The target is the copper resistance protein NlpE from Bizionia arctica.

Target sequence: MLIGILFISCDKNDDEPSDCGCNSETNYTITETDSLIGKIYYRSQNSTYNNLYSIIYKEVQYSNSSTFMIVCNEDFLNNEFEDIKNSGESVEVKFSGDLKSICEKPNGPADISYYRIILTSIERL

Starting binder sequence: SFLEEIRRLFEEAMENPERFQPVAQEIFAMLREALRQAEDPEEAREIRELILELQEEYIFYVFFNN

All structures and effects on binding described here are predicted by computation, and none has been measured.

## Mutant 1: I59L/N65T

I59L/N65T sharply decreases predicted affinity relative to the starting design, which remains the template, the best design so far. Binder I59, on helix 3, lies against the target's hydrophobic I56, F68 and I112, whereas loop residue N65 only grazes target Q45. The mutant cannot be placed reliably. Leucine branches differently from isoleucine and may fit this patch poorly, although the two mutations are not separated.

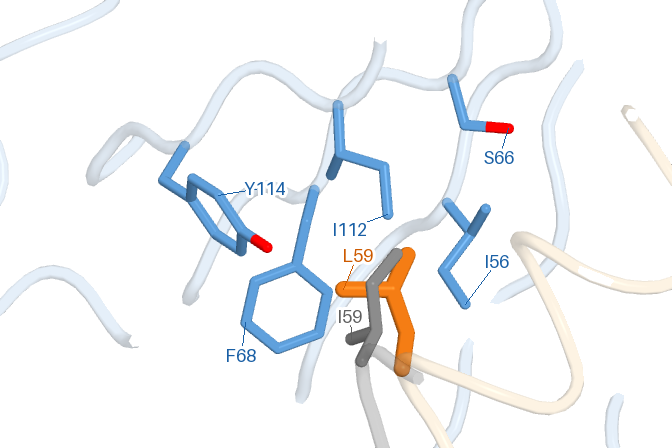
I59L beside target I56, F68 and I112, with the old side chain gray, the new one orange and target residues blue. Only one of the repeated predictions is pictured each time, with dashes for its possible hydrogen bonds; only those that persist from model to model count as bonds in the text.

## Mutant 2: E56H/F60E/F64E

The calculation strongly disfavors E56H/F60E/F64E, and the binder adopts another pose. Binder H56 contacts target Y41, I56 and S90, but lacks glutamate's salt bridge to K58 and hydrogen bond to Y41. Binder E60 gains a salt bridge to target R43 and a hydrogen bond to Y41 while losing I56. Binder E64 merely brushes target Q45, where phenylalanine covered R43 and F68. The new polar bonds probably cannot replace the lost aromatic surface.

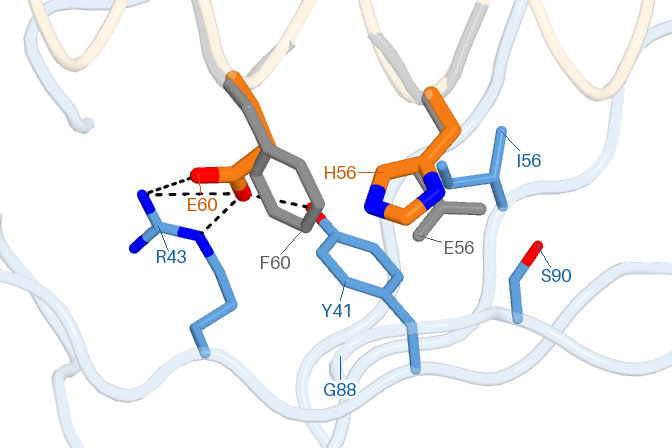
E56H and F60E near target Y41, R43 and I56, with the old binder superimposed on the new pose.

## Mutant 3: E56R/F63A

With E56R/F63A, the binder is far less likely to bind, by the model, and has no dependable pose. Arginine puts a positive charge where binder E56 paired with target K58. Alanine removes the ring that met target Y49, F68, I102, P106 and Y114. Either charge repulsion or an emptied pocket could explain the loss.

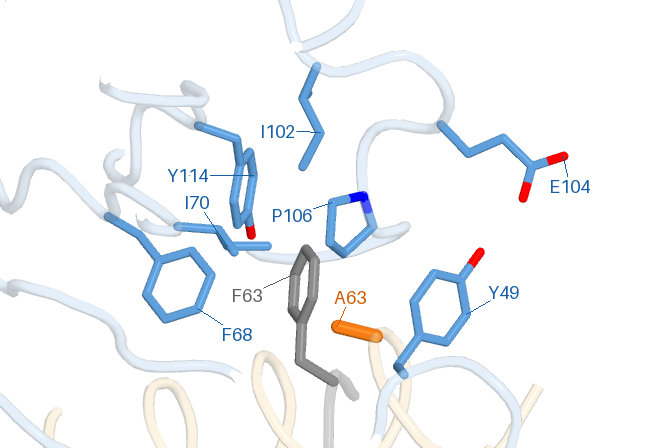
F63A among target Y49, F68, I102, P106 and Y114.

## Mutant 4: Q21H/F63M

Q21H/F63M increases predicted affinity and becomes the template. Binder position 21, on helix 2, only skims target N107 with either side chain. Binder M63 retains target Y49, F68, P106 and Y114, but loses I102 and the backbone hydrogen bond to S47; neighboring V62 now reaches target Y114. Flexible methionine may settle more easily among these rings, though the contacts do not clearly explain the gain, and Q21H may contribute.

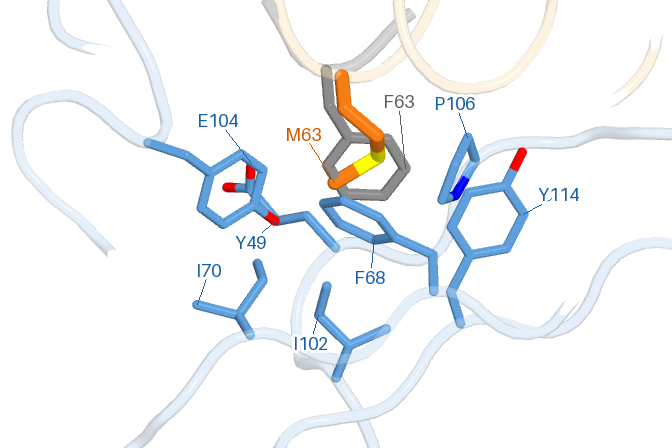
F63M surrounded by target Y49, F68, P106 and Y114.

## Mutant 5: Q25E/I51M/F64I

Q25E/I51M/F64I scores far below the template, and its placement is uncertain. The binder's Q25 and I51 were peripheral, lying near target G108 and P109 and near target N64, respectively. Binder F64 rested on target R43 and F68. An aromatic face suits both arginine and another ring, so its replacement by isoleucine is a plausible, unisolated cause.

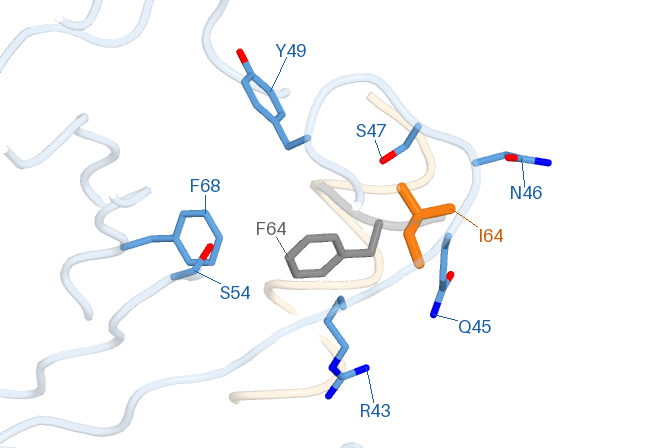
F64I next to target R43, Q45 and F68.

## Mutant 6: L35H/L52M/I59F

L35H/L52M/I59F is predicted to be very harmful, leaving no trustworthy pose. Binder L35 hardly met target N64, but L52 nestled among K58, V60, N64 and S65, and I59 against I56, F68, I112 and Y114. Phenylalanine may be too bulky for the latter site. Since mutant 1 also keeps position 59 hydrophobic, shape may matter there as well as polarity.

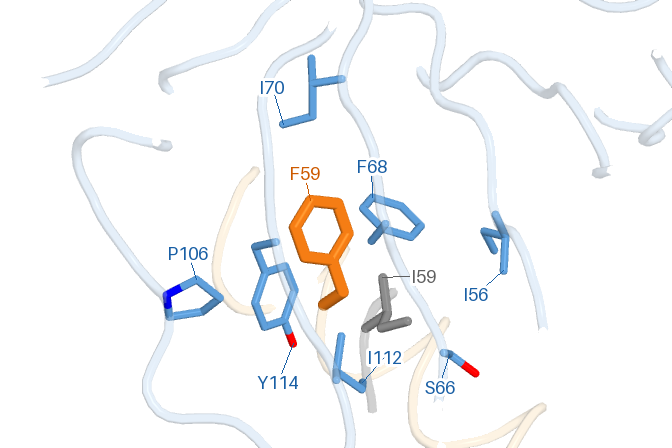
I59F facing target I56, F68, I112 and Y114.

## Mutant 7: M30R/Y58F/F64Y

The calculation favors M30R/Y58F/F64Y, which is carried forward with Q21H/F63M as the new template. Binder position 30 makes no lasting target contact before or after. Binder F58 gives up tyrosine's hydrogen bond to the backbone of target N107 but still covers G108, P109 and I112. Binder Y64 keeps target R43 and F68 and adds Q45, whose polar side chain may suit the hydroxyl.

Elsewhere, binder F60 gains contact with target R43, M63 recovers the backbone hydrogen bond to S47, and V62 loses Y114. The end of helix 3 may be better seated, but no single mutation can be credited.

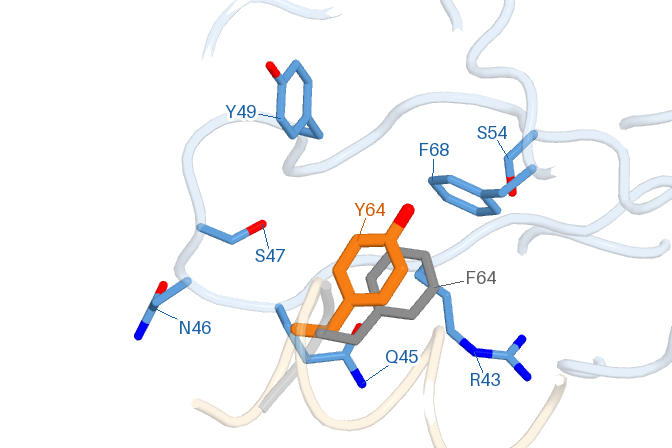
F64Y alongside target R43, Q45 and F68.

## Mutant 8: R32K/F60L/Y64F

Predicted affinity decreases steeply with R32K/F60L/Y64F. Binder K32 preserves the salt bridge to target D111 but not arginine's hydrogen bonds to the backbone of S63 and N64. Binder L60 keeps target Y41 and I56 but loses R43, while F64 loses Q45. The contact of binder I59 with target Y114 and the bond from M63 to S47 also disappear. Earlier templates accommodated F64, so suspicion falls more on the other mutations, particularly the loss of the ring at 60.

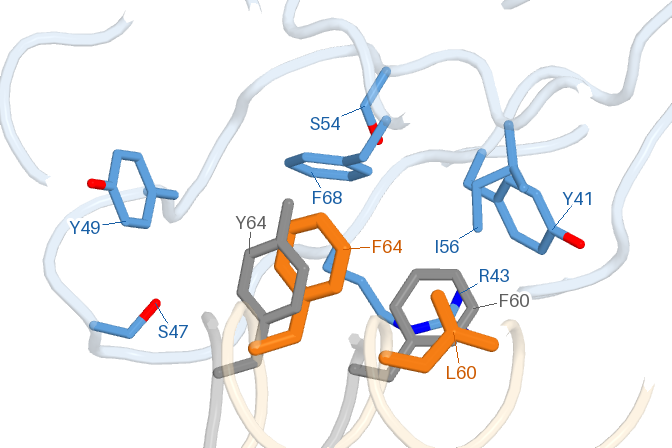
Y64F and F60L near target Y41, R43, I56 and F68.

## Mutant 9: Q25M/R32K/Q55H

Q25M/R32K/Q55H is predicted to be harmless but no improvement, so the template stands. Binder M25 lies more fully against target G108 and P109, and K32 again keeps only the D111 salt bridge. Binder H55 loses glutamine's hydrogen bonds to the backbone of target N64 and S66, but still bonds to S66, contacts S65 and I112, and adds a bond to D111.

Nearby, binder E56 shifts its packing from target K58 to Y41, and I59 loses target I56. Gains and losses may cancel. The tolerance of R32K here further implicates F60L in mutant 8.

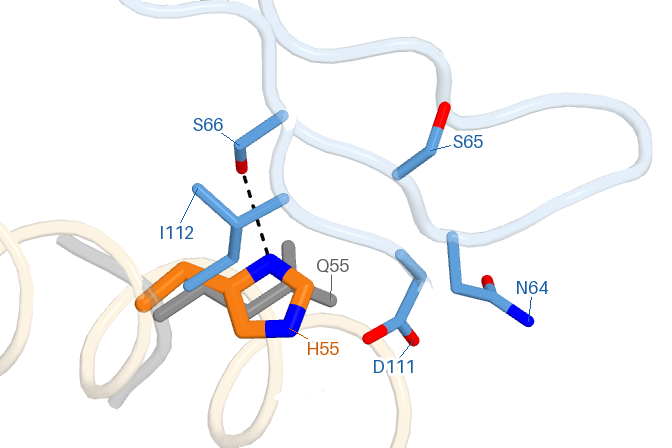
Q55H beside target N64, S65, S66, D111 and I112.

## Mutant 10: F58I/M63D/Y64G

F58I/M63D/Y64G falls far below the template in the calculation and yields no reliable complex. The binder loses the ring over target G108 and P109, the methionine among Y49, F68, P106 and Y114, and the tyrosine against R43. Burying aspartate in a hydrophobic site is probably costly, and glycine may also loosen the helix.

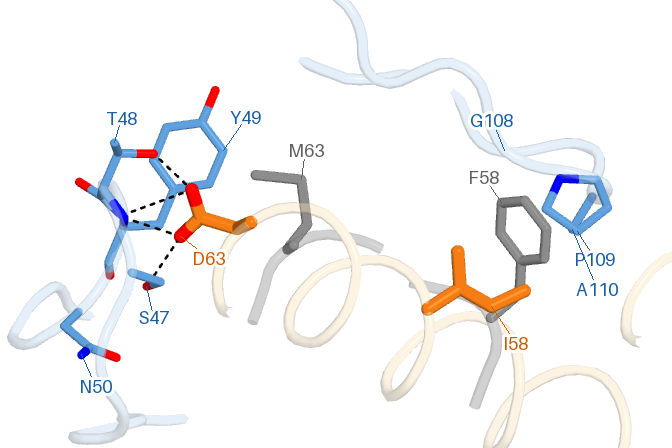
M63D and F58I near target S47, Y49, G108 and P109.

## Mutant 11: F28Y/R32E/F60N

By the model, F28Y/R32E/F60N is much less likely to bind, and its pose is unresolved. Tyrosine adds a hydroxyl to the binder ring that met target P109. Glutamate at 32 would face target D111 with a like charge, and asparagine at 60 offers little surface to target Y41, R43 and I56. These last two changes seem the likelier causes.

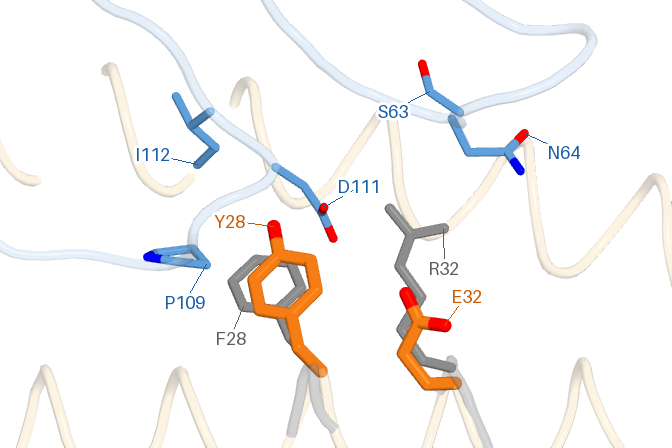
R32E and F28Y near target P109 and D111, with the mutant superimposed on the template's pose.

## Mutant 12: Q55F/V62I/Y64I

Q55F/V62I/Y64I is heavily disfavored by the calculation, with no convincing placement. Phenylalanine cannot supply the hydrogen bonds that binder Q55 made to target N64 and S66. Isoleucine adds bulk where binder V62 met target P106 and, as in mutant 5, removes the ring at 64. Any of these could contribute.

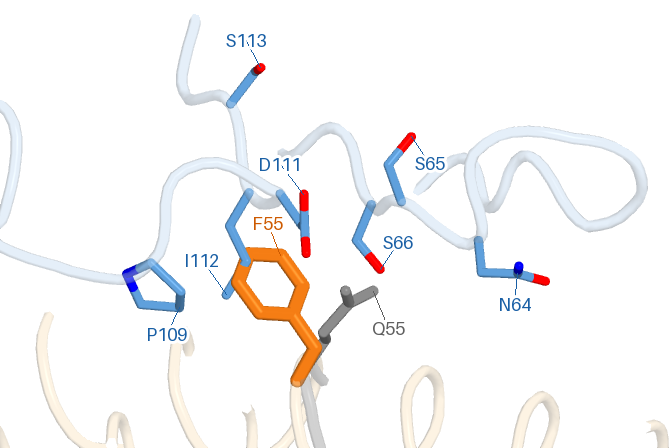
Q55F near target N64, S65 and S66, with the mutant overlaid on the template's pose.

## Mutant 13: R48N/I59L/F60L

A large decrease in predicted affinity follows R48N/I59L/F60L, and the binder's position is uncertain. Asparagine shortens binder R48, which leaned on target N64. The leucines replace adjacent residues that both contacted target I56, and each already appeared in a disfavored mutant. This suggests that leucine reproduces neither isoleucine's shape nor phenylalanine's flat face well enough.

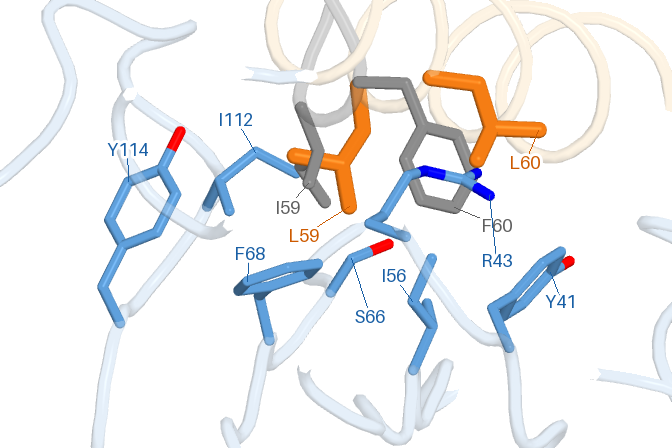
I59L and F60L against target Y41, R43, I56, F68 and I112.

## Mutant 14: F28V/L35V/I59K

F28V/L35V/I59K is predicted to be severely harmful, and no credible pose emerges. The valines shrink binder F28, which covered target P109, and L35, which scarcely reached N64. Lysine at 59 would bring a charge among target I56, F68, I112 and Y114, probably the greatest cost.

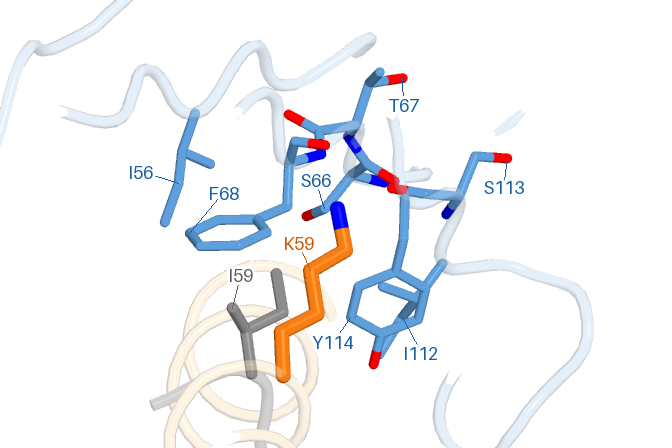
I59K among target I56, F68, I112 and Y114, with the mutant placed in the template's pose.

## Mutant 15: R32S/R48N/Y64E

R32S/R48N/Y64E scores much lower than the template and cannot be positioned with confidence. Serine at binder position 32 cannot form the salt bridge to target D111, and N48 has less reach toward target N64. Glutamate at 64 might seem to complement target R43, but it makes no such pair in mutant 2, and it sacrifices the ring against F68.

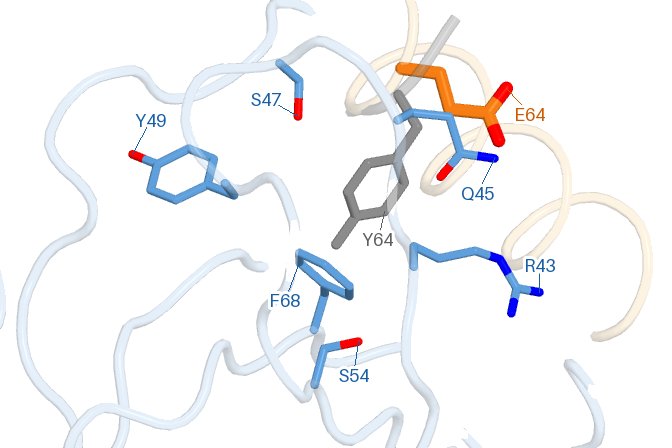
Y64E near target R43, Q45 and F68, with the mutant overlaid on the template's pose.

## Mutant 16: Q55H/E57D

Q55H/E57D greatly decreases predicted affinity and leaves the pose undetermined. Binder Q55 bonded to target N64 and S66, whereas E57 had no persistent target contact. Because H55 is tolerated in mutant 9, the contacts alone do not explain this result. Aspartate may destabilize helix 3, or histidine may depend on its companion mutations in that mutant.

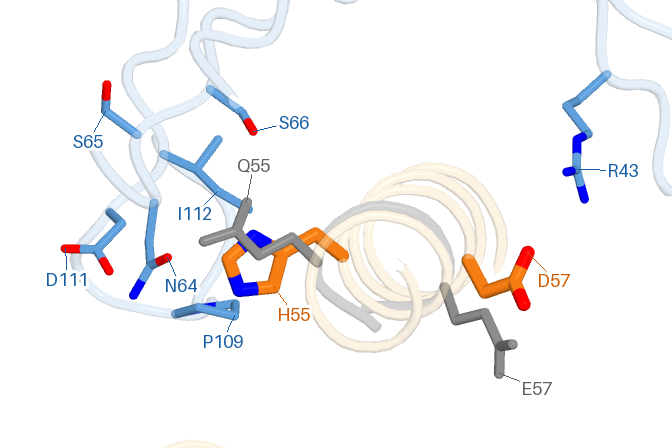
Q55H and E57D with target R43, N64, S66 and D111.

## What the target favors

The best design is mutant 7, which carries Q21H/M30R/Y58F/F63M/F64Y. It scores far above the starting design, and its interface is predicted with confidence.

Final binder sequence: SFLEEIRRLFEEAMENPERFHPVAQEIFARLREALRQAEDPEEAREIRELILELQEEFIFYVMYNN

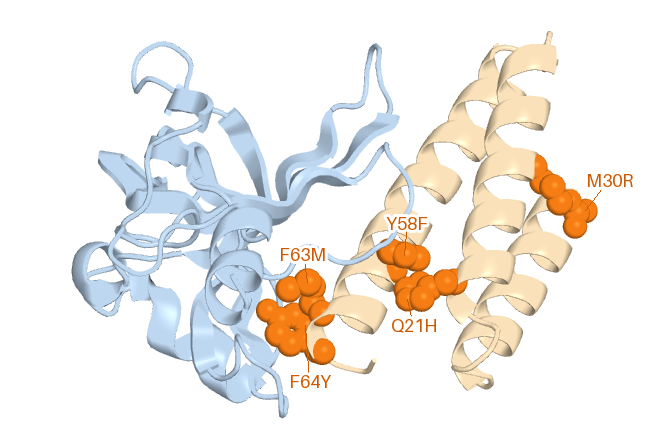
The final complex, with the target pale blue, the binder pale orange and side chains that differ from the start shown as orange spheres.

The predictions favor a hydrophobic face on binder helix 3, although mutations always come in groups, so individual preferences remain inferences. Isoleucine at 59 fits target I56, F68, I112 and Y114, and methionine at 63 sits among Y49, F68, P106 and Y114. Aromatic residues suit position 58 over target G108 and P109, position 60 against Y41 and R43, and position 64 against R43 and F68. Binder F28, L52 and V62 extend the surface onto target P109, V60 and P106, respectively.

Around this core, the model favors a positive residue at binder position 32 for target D111, glutamate at 56 for target K58 and Y41, and glutamine at 55 for hydrogen bonds to target N64 and S66. It disfavors mutants that put charges in the core, reverse the salt-bridge charges, remove the rings at 58, 60 or 64, or replace I59, even with leucine.